What is the target? It is a carrier domain-containing protein from Bacteria, and the sequence here may be one domain of it. Carrier domains typically hold reaction intermediates on a flexible arm attached to a conserved serine.

Target sequence: MTSTEHEKTQRDEQARAAISELLARIAPGNDLDAIPPDADLRTELDLDSMDFLGFVVGLDDKVGVAVPEEDYPKLTTMRGAVEYVASHLPGPR

What is the starting binder? It is a nanobody of 119 residues, numbered here straight along the chain rather than by an antibody scheme.

Starting binder sequence: QVQLVESGGGLVQAGGSLRLSCAASGSIGSVYVMGWYRQAPGKQRELVATITSSGITLYADSVKGRFTISRDNAKNTVYLQMNSLKPEDTAVYYCRHEVLTEEEAITYWGQGTQVTVSS

Predicted starting complex, target first:
């Protein structure tokens, strides 16, 4: 279905934009597009535990995606974070 | 600007308890992470406990079951209840506040409070 593919692409784009905006605030001066999709964001961006929690709470504030602690490992890469956020975004308004 | 004032440190015998407070004032924000770090002489500063604006907590493995972090939103104050203290807990304890604004993440540190646990 063209509509279903359009919705997935739109959610992926929204997810990536939100993640990139938050990470740019938390770790300024980094080229996020240069980070390999499966590389550990914490290592690549020199994030300590509080920075990562800031990212998690920021996602809830920015796009309404609350992440339980057991799911944190899924958000340690760009690919994982985009997939997680895109699949948990609230519907369009 | 955020100002952080730690209190509650001191000298205590092993097995004892202390309660640290960190009062935040100024532009503290609605999306933030607060926590406690500690630094013993000759060692790197290490995370002890964190609490987010949404109430999520995390603890270092070395303090789980002994330390409890909590927050009083009305007073903008974070507490660290430290029970079953050991000489290894001796350090300067620092409060850290990281606020996410619409444009950036800003980190503030307190001046530190000394905790000394005698054997």
């Amino acid at each position: 279905m063209t509509s279903t593919e359009h919705e997935k692409t739109q959610r992926d784009e929204q997810a990536r934009a939100a993640i990139s905006e938050l990470l740019a605030r938390i770790a300024p001066g980094n080229d996020l597009d240069a980070i390999p999709p499966d590389a550990d964001l914490r290592t690549e961006l020199d994030l300590d535990s509080m920075d990562f929690l800031g990212f998690v709470v920021g996602l809830d504030d920015k796009v309404g995606v609350a992440v339980p602690e057991e799911d944190y490992p899924k958000l340690t890469t760009m690919r994982g974070a985009v997939e997680y956020v895109a699949s948990h975004l609230p519907g369009p308004r | 600007q955020v100002q952080l004032v730690e209190s509650g440190g001191g000298l205590v015998q092993a097995g004892g308890s202390l309660r640290l407070s960190c009062a935040a004032s100024g532009s503290i924000g609605s999306v933030y992470v607060m926590g406690w770090y500690r630094q013993a002489p000759g060692k790197q500063r290490e995370l002890v406990a964190t609490i987010t604006s949404s109430g999520i907590t995390l603890y270092a493995d070395s303090v789980k079951g002994r330390f409890t972090i909590s927050r009083d939103n009305a007073k903008n104050t974070v507490y660290l209840q430290m029970n079953s203290l050991k000489p290894e807990d001796t350090a300067v304890y620092y409060c850290r506040h990281e606020v996410l604004t619409e444009e950036e993440a800003i980190t503030y540190w307190g001046q530190g409070t000394q905790v000394t646990v005698s054997s």

Where does the binder sit? It covers a mostly helical surface of the target. Target residues I26, M50, L53, G54 and V57 give this surface a nonpolar middle. Around it lie charged residues: R25 is positive, while D48, D51, D61 and E69 are negative. In the starting model, binder residues V31, V33, T50, T52 and L58, from CDR1 and CDR2, lie along the nonpolar strip. In CDR3, R96 forms a salt bridge with D48 and D51, L100 rests on I26 and G54, and the backbones of T101, E102 and A105 hydrogen-bond to R25.

How far can all this be trusted? None of these binders has been made or assayed; the structures are computed, and every effect on binding is a prediction. Each trial is compared with the best design so far, called the baseline.

## Trial 1: V33M, T50W, T52I

I'm worried that V33M in CDR1, with T50W and T52I in CDR2, might wreck binding. Should I be?

Result: Yes, binding is predicted to worsen by a large margin, so the baseline stays as it is. Before the change, V33 and T50 both touch target residues M50 and L53, while T52 touches L53 and V57. Afterward the model finds no placement it can trust, so there are no new contacts to read. Three larger side chains arriving together may be too much for this strip, but the trial cannot say which one does the harm.

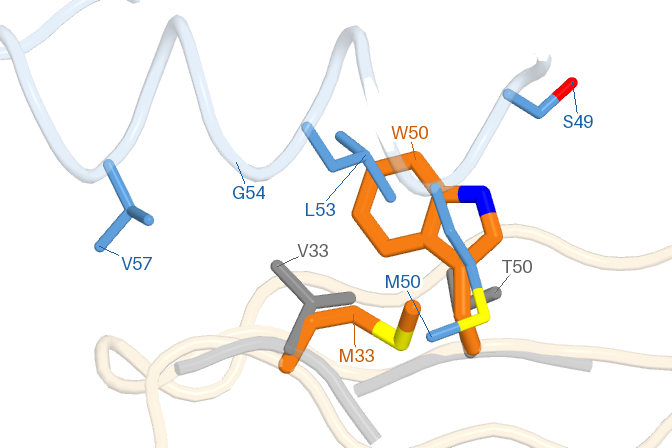
Close-up of V33M and T50W laid onto the earlier design's pose, with the old side chains gray, the new ones orange, and target residues S49, M50, L53, G54 and V57 blue. Only one of the repeated predictions is pictured each time, with dashes for its possible hydrogen bonds; a bond that most other predictions lack is treated as absent in the text.

## Trial 2: V33W

I would be grateful to learn whether the V33W variant, a single mutation in CDR1, is expected to keep, gain or lose binding to the target.

Result: It is likely to lose binding, and the baseline keeps V33. The tryptophan still touches M50 and now reaches G54 and V57, but it gives up L53. Over in CDR3, L100 leaves I26 and G54 for R25, and E102 loses its backbone hydrogen bond to R25. A plausible reading is that so large a side chain gains local contact at the expense of the CDR3 contacts.

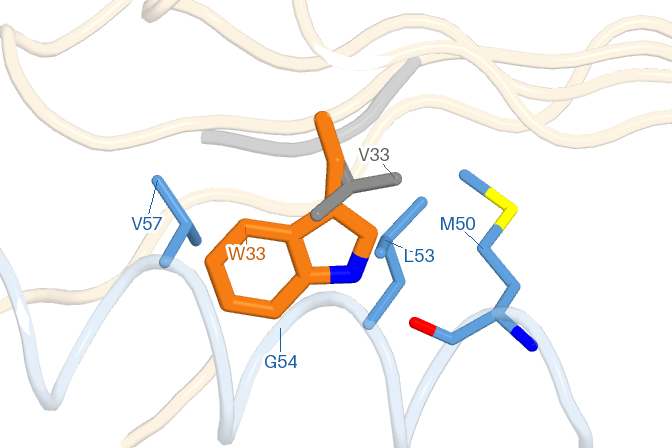
Close-up of V33W with target residues M50, L53, G54 and V57.

## Trial 3: T101I

I'd welcome your opinion on whether T101I, in CDR3, pushes the affinity of the binder up or down.

Result: Down, and by a lot, according to the prediction; T101 stays. In the baseline, the backbone of T101 hydrogen-bonds to R25 of the target. With isoleucine the model gives no reliable placement, so the fate of that bond is unknown. Isoleucine swaps a polar side chain for a greasy one, which may not suit a spot beside a charged arginine, though the contacts cannot confirm it.

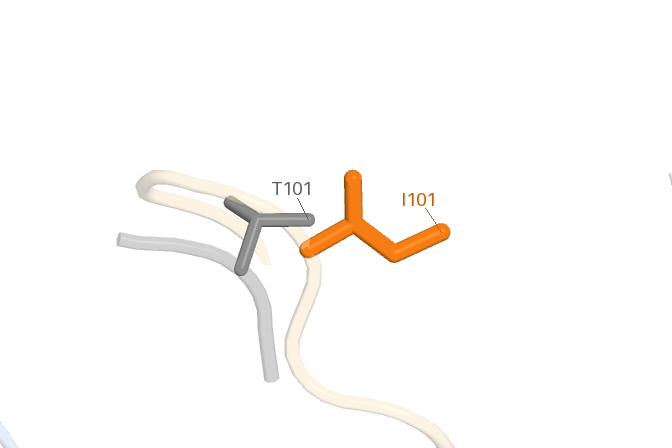
Close-up of T101I, where no target residue is close enough to be drawn.

## Trial 4: T101G

How does the T101G variant, at the same CDR3 position, stack up against the baseline on binding?

Result: It is predicted to be roughly level, and the baseline keeps T101. Glycine has no side chain beyond a hydrogen, yet the backbone hydrogen bond to R25 survives. Nearby, E104 now rests against R25, while E102 loses its own backbone bond to that residue. The likely lesson is that the backbone matters here more than the threonine side chain.

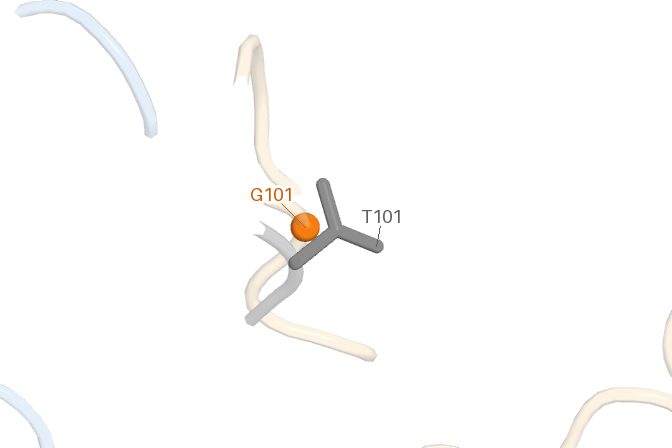
Close-up of T101G, where no target residue is close enough to be drawn.

## Trial 5: V33I, L58M

Is this binder predicted to be a worse binder after V33I in CDR1 and L58M in CDR2 than the baseline is?

Result: Yes, it is expected to bind worse, and neither mutation is carried forward. I33 keeps M50 but trades L53 for G54. M58 keeps L53 and swaps E69 for Y72. Elsewhere, L47 gains S49, but V31 loses V57 and L100 loses I26. Those lost nonpolar contacts may account for the drop, though the pair cannot be separated here.

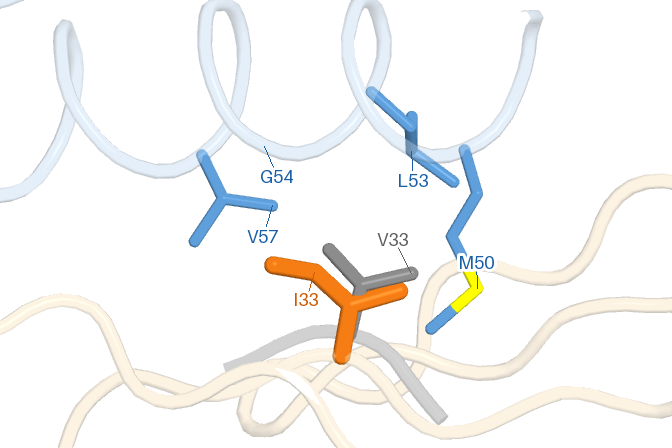
Close-up of V33I with target residues M50, L53, G54 and V57.

## Trial 6: M34A, T50I, L100E

Would M34A in CDR1, T50I in CDR2 and L100E in CDR3 be a step backward for this binder?

Result: Yes, binding is predicted to worsen greatly, and the baseline is unchanged. M34 had only a glancing contact with M50 of the target, whereas T50 sat against M50 and L53, and L100 against I26 and G54. The new model has no dependable placement. Putting a charged glutamate where leucine met a nonpolar patch is a reasonable suspect, but the other two mutations could share the blame.

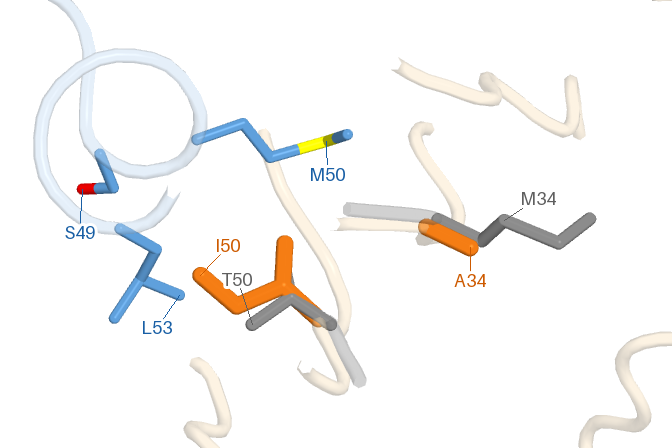
Close-up of T50I and M34A laid onto the earlier design's pose, with target residues S49, M50 and L53.

## Trial 7: Y32F, L58M

I'm worried Y32F in CDR1 and L58M in CDR2 might wreck binding. Should I be?

Result: No, together they are predicted to enhance it, so the baseline now carries F32 and M58. Position 32 only grazes V57 of the target, before and after. L58 touched L53 and E69; M58 holds on to L53 and lets go of E69. A nonpolar side chain has little to gain from an acid, so that loss may cost nothing. Which mutation helps remains open.

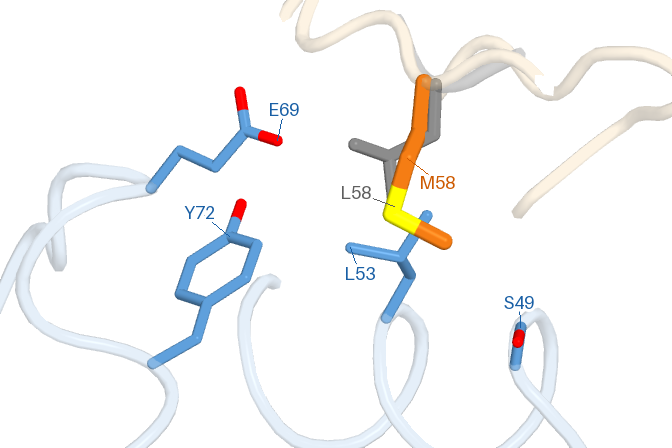
Close-up of L58M with target residues S49, L53, E69 and Y72.

## Trial 8: I56F, E104D

I would be grateful to learn whether the variant with I56F in CDR2 and E104D in CDR3 is expected to keep, gain or lose binding to the target.

Result: It is likely to lose binding, and both mutations are dropped. I56 of the binder lightly brushes V56 and Y72 of the target; F56 settles more firmly on Y72. Position 104 stays at the fringe of R25 either way, with its negative charge intact. The contacts do not explain the loss: an added aromatic contact would, if anything, suggest the opposite.

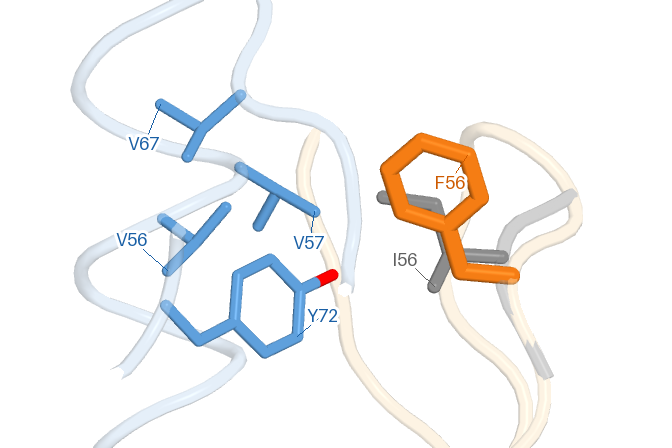
Close-up of I56F with target residues V56, V57, V67 and Y72.

## Trial 9: E98F

I'd welcome your opinion on whether E98F, in CDR3, pushes the affinity of the binder up or down.

Result: Up, the prediction says, and F98 joins F32 and M58 in the baseline. E98 sat close to D48 and D51, two target residues of the same negative charge. F98 instead lies against I26 and G54. This comes even though T50 loses L53 and E102 loses its backbone hydrogen bond to R25. Removing a like-charge clash and adding nonpolar contact probably both help, and as a lone mutation, E98F gets the credit.

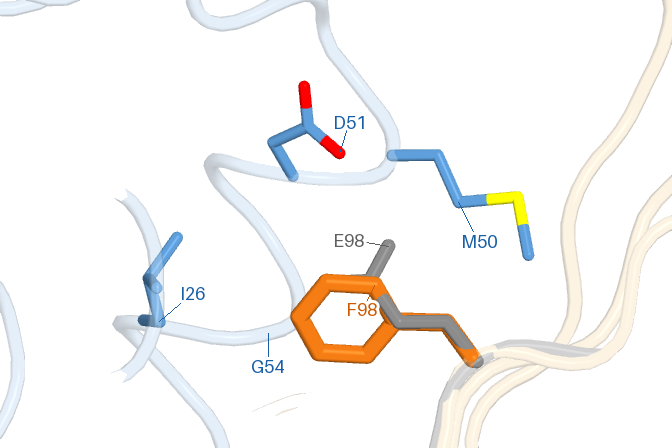
Close-up of E98F with target residues I26, M50, D51 and G54.

## Trial 10: M58I, R96L

How does the variant with M58I in CDR2 and R96L in CDR3 stack up against the baseline on binding?

Result: It is predicted to fall behind, so M58 and R96 stay. R96 made a salt bridge with D48 and D51 and also touched M50; L96 keeps only M50. I58 still meets L53 but exchanges Y72 for E69. F98 gains M50, while Y37 loses both its hydrogen bond to D48 and its contact with M50, and L47 loses S49. Leucine has no charge to offer two acids, which may be the main cost, although M58I is not ruled out.

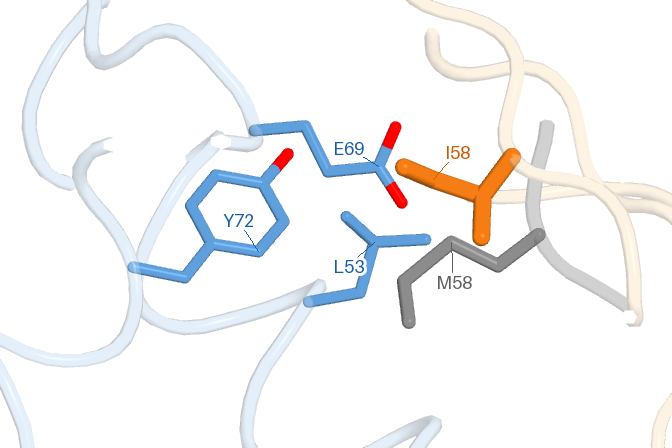
Close-up of M58I with target residues L53, E69 and Y72.

## Trial 11: F98V, E104Y

Is this binder predicted to be a worse binder after F98V and E104Y, both in CDR3, than the baseline is?

Result: Yes, it is expected to bind worse, and the baseline keeps F98 and E104. F98 lay on I26 and G54; V98 only grazes M50. Position 104 remains at the edge of R25. L100 moves from R25 to G54, and E102 regains its backbone bond to R25 while A105 loses its own. Valine is smaller than phenylalanine and probably covers too little nonpolar surface, but E104Y came along too.

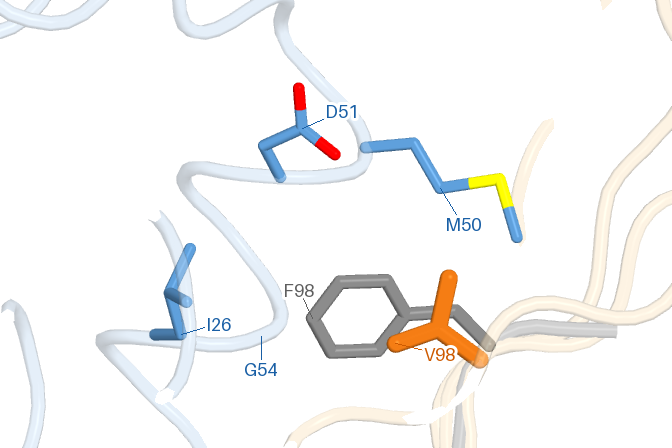
Close-up of F98V with target residues I26, M50, D51 and G54.

## Trial 12: F32Y, V33I, T107S

Would F32Y and V33I in CDR1, with T107S in CDR3, be a step backward for this binder?

Result: No, a step forward is predicted. The baseline now has Y32, as in the starting binder, plus I33, M58, F98 and S107. I33 touches M50 and L53, just as V33 did, while positions 32 and 107 have no steady target contact before or after. F98 shifts from I26 to M50, and V31 loses V57. Isoleucine's slightly larger nonpolar side chain may fill the strip better, but the trio cannot be untangled.

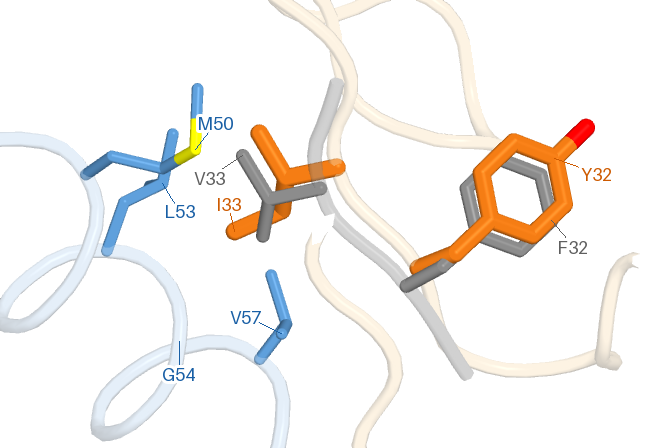
Close-up of V33I and F32Y with target residues M50, L53, G54 and V57.

## Trial 13: M34V, A105E

I'm worried M34V in CDR1 and A105E in CDR3 might wreck binding. Should I be?

Result: Yes, binding is predicted to worsen sharply, and neither mutation is kept. Position 34 has only a marginal contact with M50 before and after. A105 paired backbone to backbone with R25 and rested on I26; E105 merely skims both. F98 also loses M50. The glutamate's charge is opposite to that of R25, yet this apparently does not make up for what is lost, perhaps because a charged side chain sits poorly beside I26.

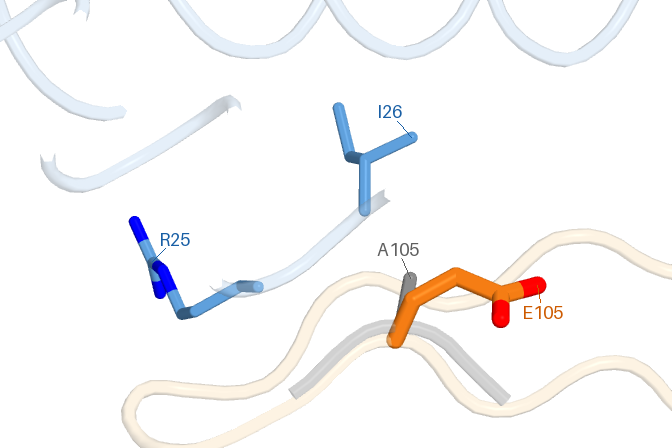
Close-up of A105E with target residues R25 and I26.

## Trial 14: F98V

I would be grateful to learn whether the F98V variant, now with no other mutation beside it, is expected to keep, gain or lose binding to the target.

Result: It is likely to lose a great deal of binding, so F98 stays. F98 touches M50 and G54, while V98 reaches only M50. Neighbors adjust: I33 swaps L53 for G54, T50 gains L53, E102 gains a backbone bond to R25, and Y37 loses its contact with D48. Those gains do not appear to compensate, which points to the size of the phenylalanine as the thing that matters.

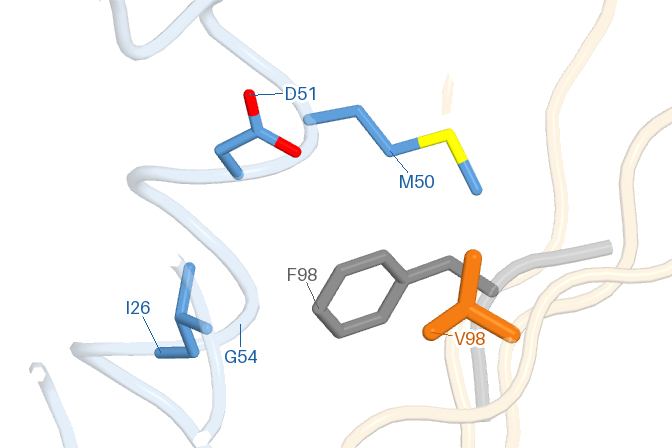
Close-up of F98V with target residues I26, M50, D51 and G54.

## Trial 15: L100T

I'd welcome your opinion on whether L100T, in CDR3, pushes the affinity of the binder up or down.

Result: Down, by a large predicted margin; L100 remains. L100 lies against R25. T100 turns to G54 and V57, and its side chain hydrogen-bonds to the backbone of G54. Meanwhile F98 loses M50, and the backbone bonds from T101 and A105 to R25 disappear, with only E102 gaining one. The smaller, more polar threonine makes a new bond of its own but seems unable to support the rest of the loop's contacts.

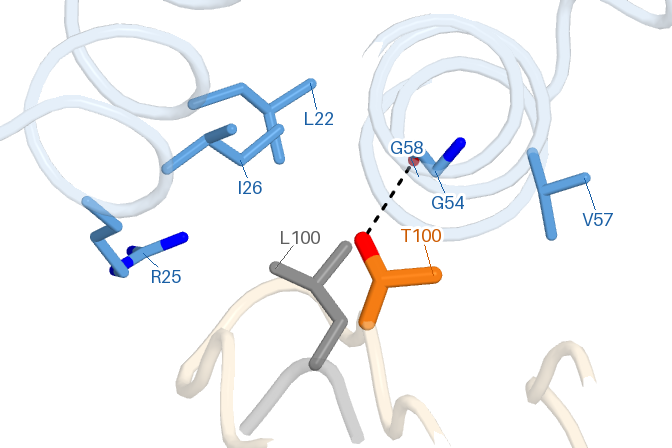
Close-up of L100T with target residues L22, R25, I26, G54, V57 and G58.

## Trial 16: T101E, E103W, A105D

How does the variant with T101E, E103W and A105D, all in CDR3, stack up against the baseline on binding?

Result: It is predicted to be far behind, and the baseline does not change. T101 and A105 supplied backbone hydrogen bonds to R25, A105 also rested on I26, and E103 made slight contact with R25. The altered loop has no placement worth reading. Two added acids might have been expected to attract R25, but any such pull evidently does not rescue the design. The three mutations cannot be told apart.

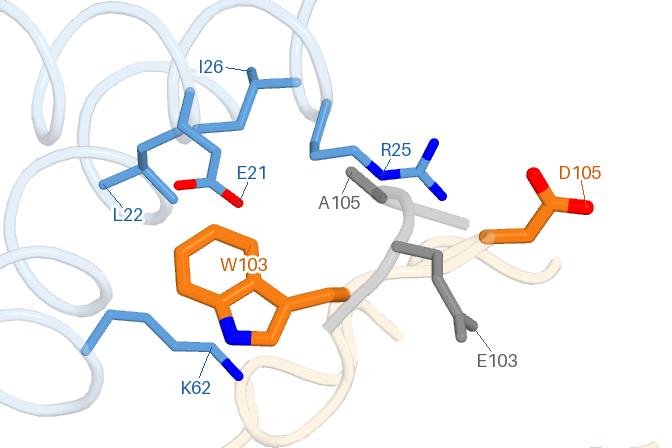
Close-up of E103W and A105D with target residues E21, L22, R25, I26 and K62.

## Trial 17: I33M, L100M, T101D

Is this binder predicted to be a worse binder after I33M in CDR1, with L100M and T101D in CDR3, than the baseline is?

Result: Yes, much worse, and all three are set aside. M33 keeps M50 and L53 and adds G54. M100 moves from R25 to I26, and F98 trades G54 for I26. D101, however, only skims R25 without the backbone hydrogen bond, and A105 loses its bond as well. With nonpolar contact largely preserved, the lost bonds to R25 are the likelier explanation, though not a proven one.

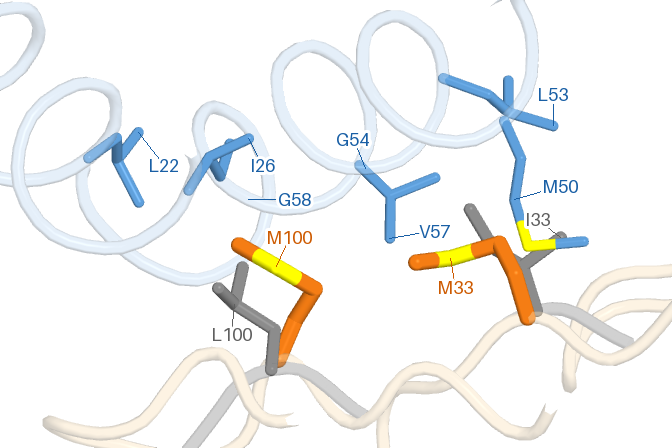
Close-up of I33M and L100M with target residues L22, I26, M50, L53, G54, V57 and G58.

## Trial 18: I33L, R96I

Would I33L in CDR1 and R96I in CDR3 be a step backward for this binder?

Result: Yes, binding is predicted to worsen greatly, and the baseline stands. I33 touched M50 and L53; R96 bridged D48 and D51 and touched M50. The variant has no placement firm enough to show what replaces them. Isoleucine cannot form a salt bridge, so losing the arginine's charge is a sensible suspect, but I33L may contribute.

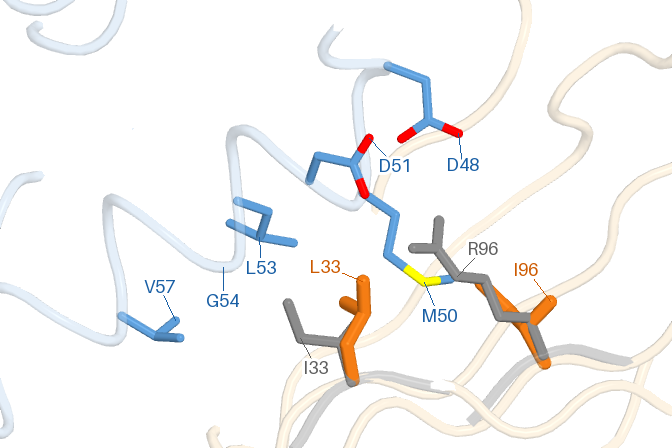
Close-up of I33L and R96I laid onto the earlier design's pose, with target residues D48, M50, D51, L53, G54 and V57.

## The best design

Which design comes out on top? It is the baseline set in trial 12, which differs from the starting binder by V33I, L58M, E98F and T107S. It is predicted to bind far better than the start, with moderate confidence in the modeled interface.

Best binder sequence: QVQLVESGGGLVQAGGSLRLSCAASGSIGSVYIMGWYRQAPGKQRELVATITSSGITMYADSVKGRFTISRDNAKNTVYLQMNSLKPEDTAVYYCRHFVLTEEEAISYWGQGTQVTVSS

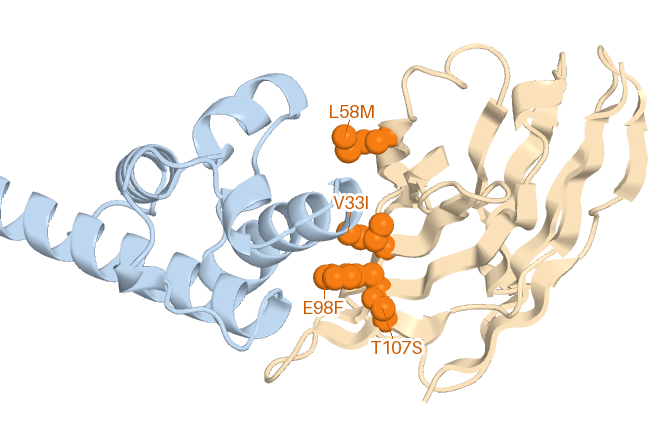
The whole final complex, with the target pale blue, the binder pale orange, and the side chains that differ from the start shown as orange spheres.

## What this target wants from a binder

Which positions carry the interface, and what does each need? The predictions favor the following.

Position 98 has the clearest evidence: a large aromatic side chain against the nonpolar patch around M50 and G54. Glutamate there sits near D48 and D51, and valine appears too small.

Position 96 is best left as arginine, facing D48 and D51. Both uncharged replacements are predicted to do worse, though each came with another mutation.

Position 100 favors leucine; threonine alone is costly. At 101, the backbone bond to R25 seems to matter most: glycine is tolerated, isoleucine is not, and acids fail in company. At 105, small alanine fits beside R25 and I26, and both acids tried there fail, again alongside other changes.

Position 33 wants a mid-sized nonpolar side chain. Tryptophan alone is too much. Isoleucine belongs to one losing set and one winning set, so its value may depend on its surroundings. Methionine at 58 has the same mixed history, and threonine at 50 has been replaced only within losing groups.

What should be avoided? Negative charge near D48 and D51, greasy or acidic replacements at 101, and the assumption that a new contact means better binding: several variants gain one and are still predicted to lose.